Designing a minibinder against a DUF1398 protein

The target is a DUF1398 domain-containing protein from Streptomycetaceae.

Target sequence: MDAIGQLRAALERGAAVRPQVGGFPYLAESLRQAGVTRCRMAVPANAFLYLTEHGDIVVQGEPLVTGFATAPPFDRAALVEALRADQAGRTTFPEFVRGCWDAGIAWYDVDTTARTCTYYGTAGDSYTEDYPAVTLP

Starting binder: SLEGFRIIEAVAYEKDGEYYAYYILLDEDGKAYVAHIELKDKEEFLKVSKEAFELFKKNLEEEEQ

Nothing here is measured in a lab: every structure and outcome is a computed prediction.

Trial 1. What is the net effect on binding when the template (the best design so far) has tyrosine 33 and valine 34 both changed to isoleucine?

Result: A predicted net loss. In the template, Tyr33 rests on the target's Phe68 and Thr70, while Val34 meets target Pro44 and Trp101 and pairs backbones with Ala69. The variant has no reliable modelled placement, and neither replacement can be blamed alone.

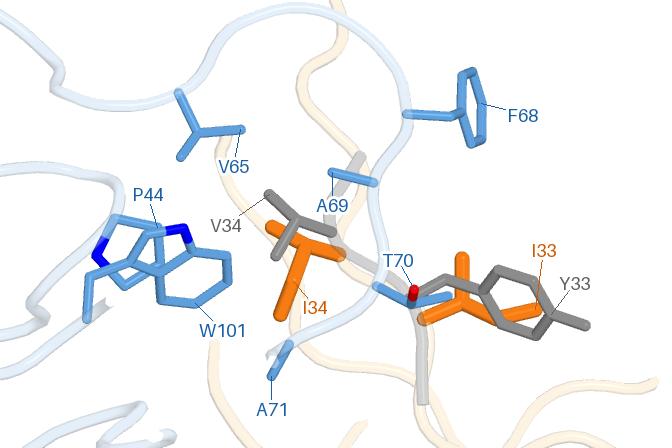
Tyrosine 33 and valine 34 to isoleucine, with old side chains gray, new ones orange, and target residues including Phe68 and Trp101 blue. These views use one predicted model apiece and draw its polar contacts as dashes; the description keeps to bonds found in a majority of the models.

Trial 2. Is binding preserved, improved or reduced on changing tyrosine 33 to phenylalanine?

Result: Predicted to be preserved, and the template stays. The ring still lies against the target's Phe68 and Thr70, suggesting that the hydroxyl is dispensable.

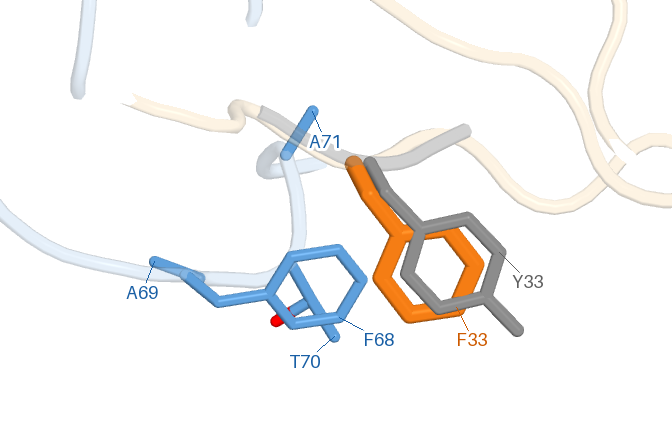
Tyrosine 33 to phenylalanine, beside target Phe68 and Thr70.

Trial 3. How does a variant changing leucine 25 to alanine and phenylalanine 56 to arginine stack up against the template?

Result: Far behind in predicted binding. The binder's Leu25 only grazes target Phe68, but its Phe56 sits among target Leu49, Leu51, Arg38 and Arg40. Another positive charge there may be repelled, though the replacements are not separated and no dependable complex emerges.

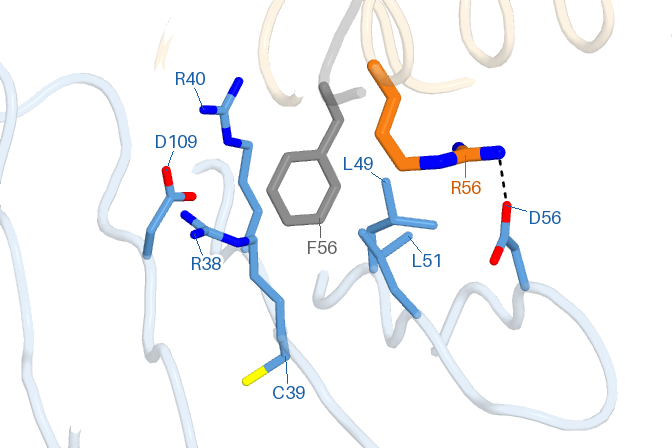
Phenylalanine 56 to arginine, among target Arg38, Arg40, Leu49 and Leu51.

Trial 4. Does changing phenylalanine 53 to tyrosine hurt binding?

Result: Yes, it is predicted to. On the binder's helix, Phe53 touches the target's Leu49, Leu51, Asp56, Ile57 and Val58. Tyrosine hydrogen-bonds to Asp56 but leaves the other four, and binder Phe56 loses contacts too. New salt bridges from binder Glu63 apparently cannot make up for the lost packing.

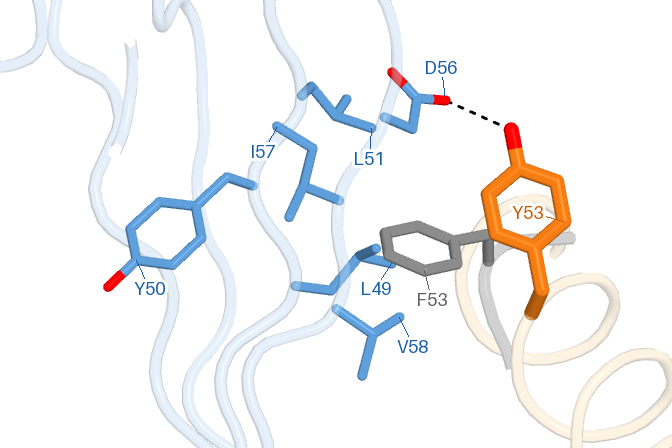
Phenylalanine 53 to tyrosine, near target Leu49, Asp56 and Val58.

Trial 5. Might changing alanine 32 to threonine, lysine 57 to histidine and asparagine 59 to threonine weaken binding?

Result: Yes, poorer binding is expected. Position 32 trades a backbone hydrogen bond with target Ala71 for a bond to Thr122. Position 57's salt bridge to target Asp56 becomes a hydrogen bond, and position 59 lets go of target Arg40. Any of these could contribute.

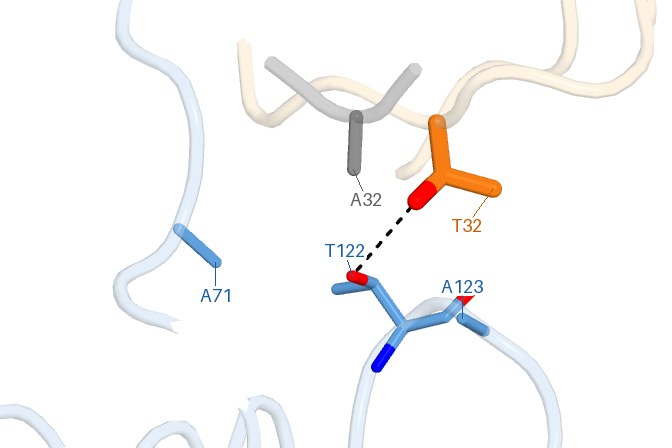
Alanine 32 to threonine, near target Ala71 and Thr122.

Trial 6. What is the net effect of changing phenylalanine 53 to proline?

Result: A large predicted loss in binding, with no trustworthy placement on the target. Proline removes the ring from a hydrophobic patch and, lacking a backbone amide hydrogen, probably disrupts the binder's helix too.

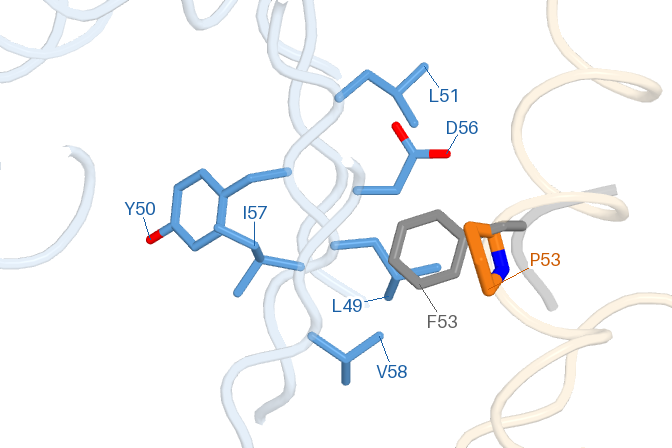
Phenylalanine 53 to proline, near target Leu49, Leu51 and Val58.

Trial 7. Is binding preserved, improved or reduced on changing glutamate 9 to leucine?

Result: Greatly improved in the prediction, and this becomes the template. On the binder's first strand, both side chains contact the target's Ala42 and Trp107. Leucine likely suits these nonpolar partners because it covers them without pulling a charge out of water. Binder Val34 also gains packing against target Val65 and Ala69.

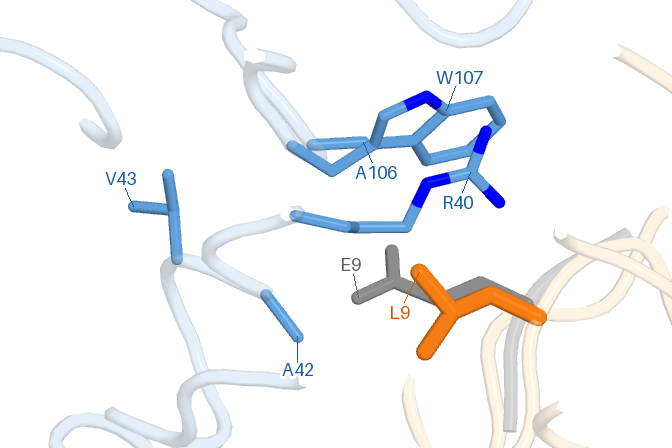
Glutamate 9 to leucine, beside target Ala42 and Trp107.

Trial 8. How does the tyrosine 13 to asparagine variant compare with the template?

Result: Behind it on predicted binding. Both residues touch the target's Gln60, so the contacts offer no clear explanation, though the smaller asparagine may cover less surface.

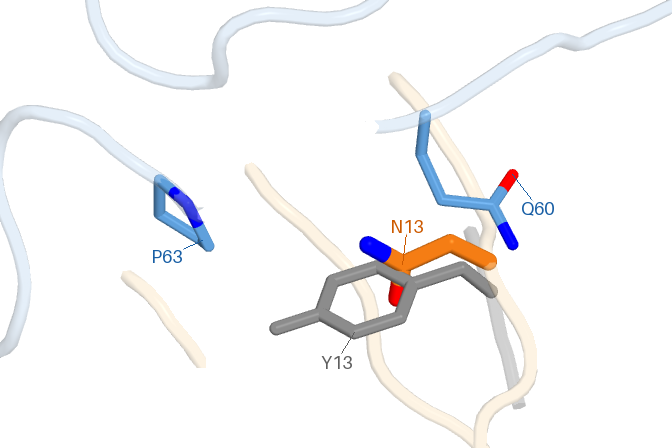
Tyrosine 13 to asparagine, near target Gln60 and Pro63.

Trial 9. Does changing leucine 26 to tyrosine and asparagine 59 to threonine hurt binding?

Result: Yes, predicted binding falls sharply. Leu26 hardly reaches target Thr122, whereas tyrosine presses against it and bonds to its backbone. Position 59 stays marginal. Meanwhile, binder Ile24 and Val34 lose packing on the target, so the new contact may come at the expense of the wider fit.

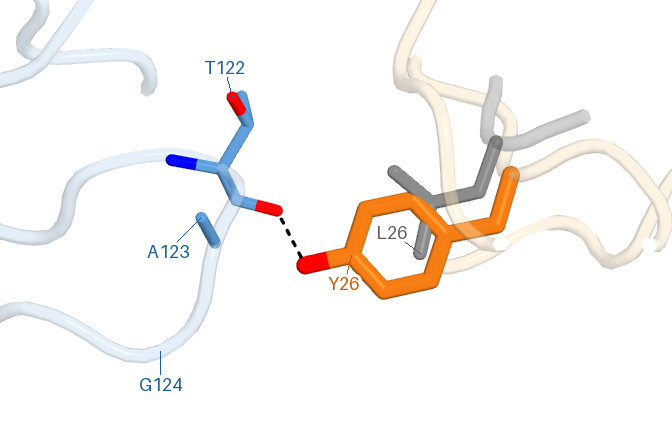
Leucine 26 to tyrosine, beside target Thr122 and Ala123.

Trial 10. Might the phenylalanine 53 to leucine variant bind more poorly?

Result: Yes, much poorer binding is expected. Leucine keeps contact with the target's Asp56 but loses Leu49, Leu51, Ile57 and Val58. Hydrophobicity alone seems insufficient: taken with tyrosine and proline, this points to a need for a broad ring without a polar tip.

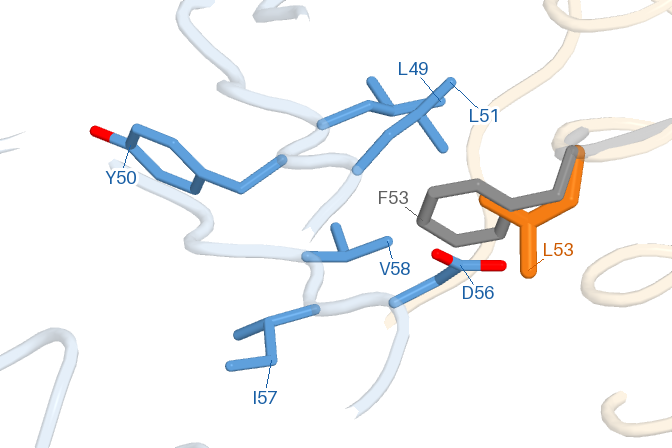
Phenylalanine 53 to leucine, near target Leu49, Asp56 and Val58.

Trial 11. What is the net effect of changing leucine 25 to glutamate?

Result: A net loss in predicted binding. A faint contact with target Phe68 disappears, and binder Val34 and Ala35 lose their packing on target Val65 and Phe68, respectively. The charge may unsettle the neighbouring binder strand.

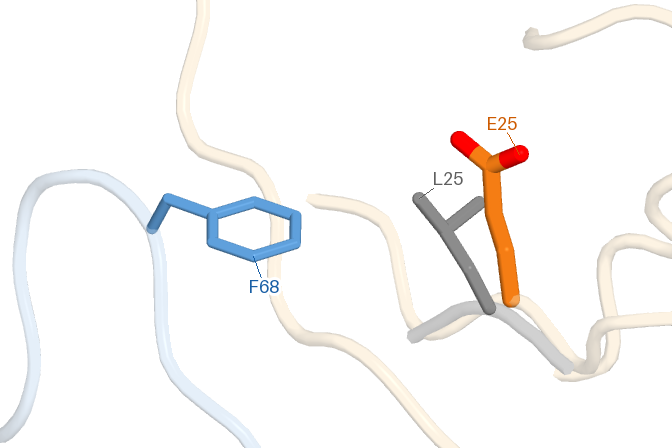
Leucine 25 to glutamate, near target Phe68.

Trial 12. Is binding preserved, improved or reduced on changing tyrosine 33 to serine, histidine 36 to glutamate and phenylalanine 53 to alanine?

Result: Greatly reduced in the prediction, with no convincing complex. The binder gives up rings that rest on the target's Phe68, Thr66 and Leu49 patch. Earlier trials make losing Phe53 a plausible cause, but its share is unknown.

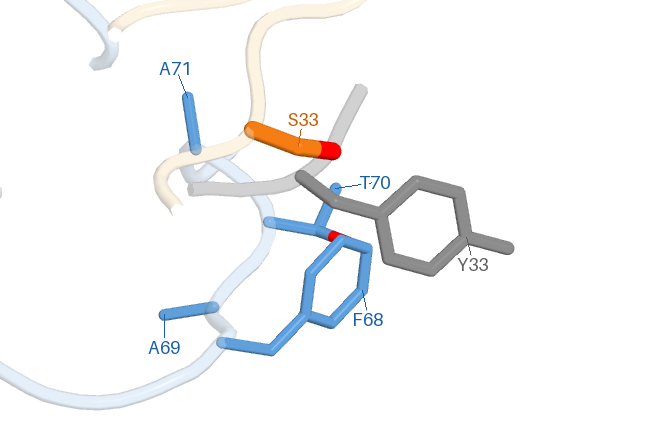
Tyrosine 33 to serine, beside target Phe68 and Thr70.

Trial 13. How does a variant changing lysine 31 to arginine and tyrosine 33 to tryptophan stack up?

Result: Roughly level in predicted binding, so the template stays. Position 31 loses contact with target Thr70, while tryptophan keeps target Phe68 and Thr70 and adds Ala69. Position 33 appears to accept various aromatic rings.

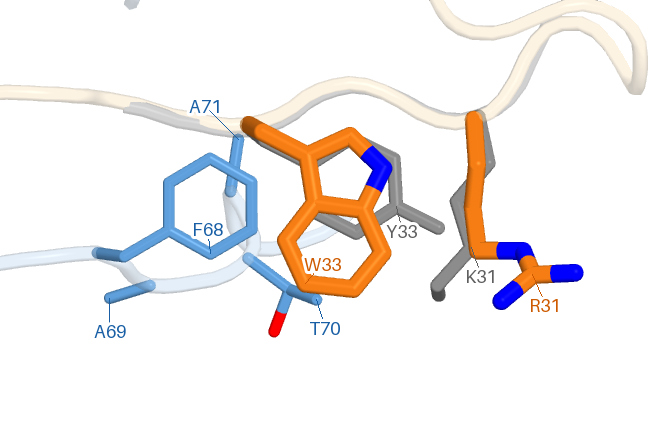
Lysine 31 to arginine and tyrosine 33 to tryptophan, along target Phe68 to Ala71.

Trial 14. Does changing phenylalanine 5 to tyrosine and glutamate 51 to lysine hurt binding?

Result: No, it is predicted to help, and both replacements join the template. Position 5 brushes target Phe68 before and after, and position 51 has no lasting target contact either way. The contacts leave this gain unexplained.

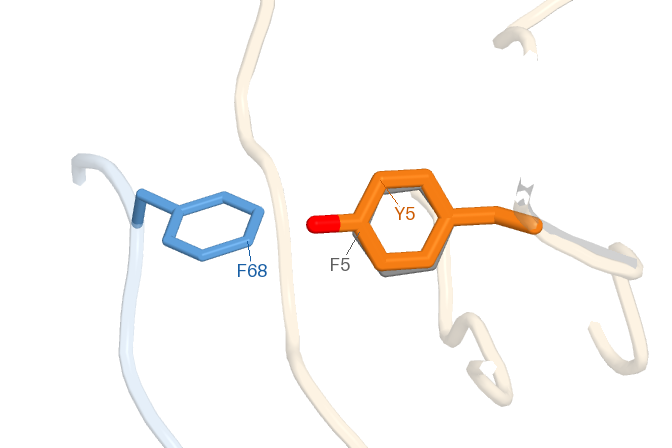
Phenylalanine 5 to tyrosine, near target Phe68.

Trial 15. Might changing the binder's leucine 55 to phenylalanine, asparagine 59 to aspartate and glutamate 62 to valine weaken binding?

Result: No, better binding is expected, and all three enter the template. Val62 settles against target Arg38, where glutamate had no stable contact. Position 55 still only skims target Arg40, and position 59 loses its hydrogen bond to it. The new packing may help, as may aspartate's charge near arginine, but neither is tested alone.

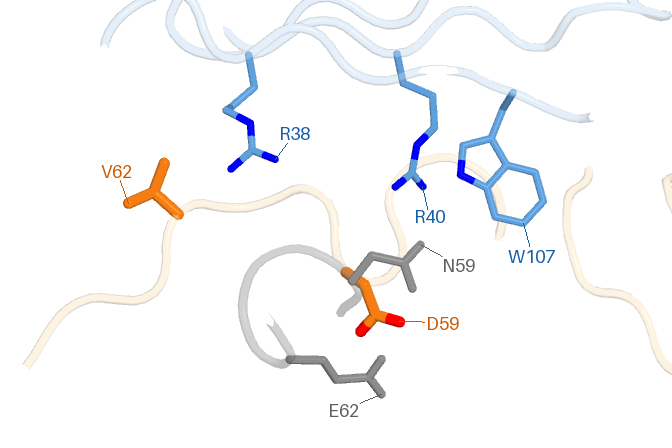
Asparagine 59 to aspartate and glutamate 62 to valine, near target Arg38 and Arg40.

Trial 16. What is the net effect of changing isoleucine 8 to glutamine and glutamate 61 to asparagine?

Result: A large predicted loss in binding. Glutamine keeps isoleucine's contacts with target Trp107 and Thr122 and adds a hydrogen bond, while position 61 loses only glancing contacts. However, binder Leu9, Val11 and Ile24 all shed packing, perhaps because a polar residue disturbs this hydrophobic face.

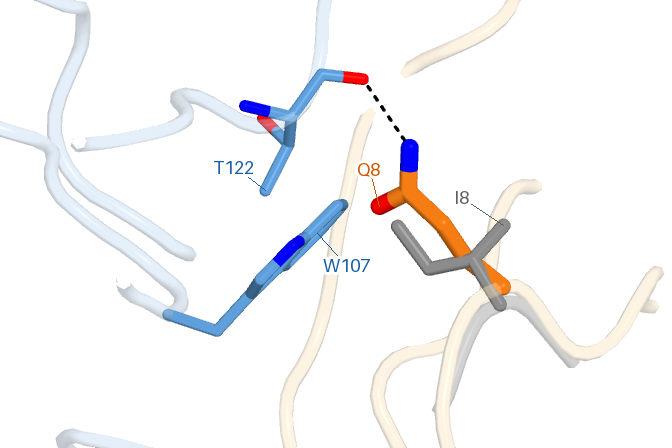
Isoleucine 8 to glutamine, beside target Trp107 and Thr122.

The best design carries the replacements from trials 7, 14 and 15. Its interface is confidently modelled, and it is predicted to bind far better than the starting binder.

Final binder: SLEGYRIILAVAYEKDGEYYAYYILLDEDGKAYVAHIELKDKEEFLKVSKKAFEFFKKDLEVEEQ

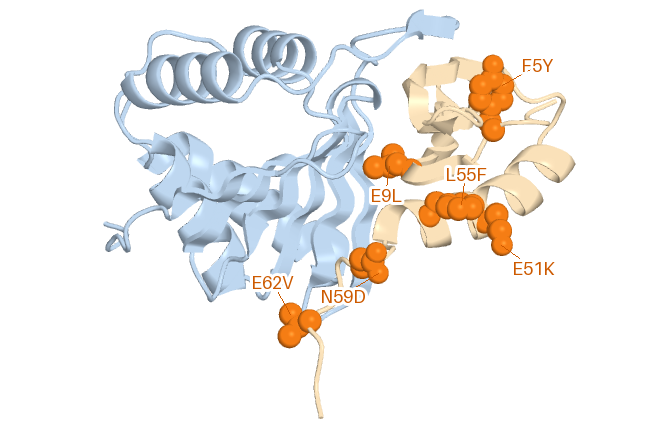
The final complex, with the target pale blue, the binder pale orange and side chains that differ from the start as orange spheres.

The predictions favor a binder with a nonpolar sheet face, especially leucine over glutamate at position 9 against the target's Ala42 and Trp107, supported by binder Ile8, Val11, Tyr22 and Ile24. Binder positions 32, 34 and 36 pair backbones with target Ala71, Ala69 and Gly67. Position 33 accepts different aromatic rings, and position 13 prefers tyrosine to asparagine.

On the binder's helix, they favor phenylalanine at 53 over every alternative tried. The best design also keeps Phe56 against target Leu49 and Lys57 paired with target Asp56, though these are changed only in combinations. The predictions argue against a negative charge at binder position 25, proline at 53, and new hydrogen bonds that come at the cost of hydrophobic packing.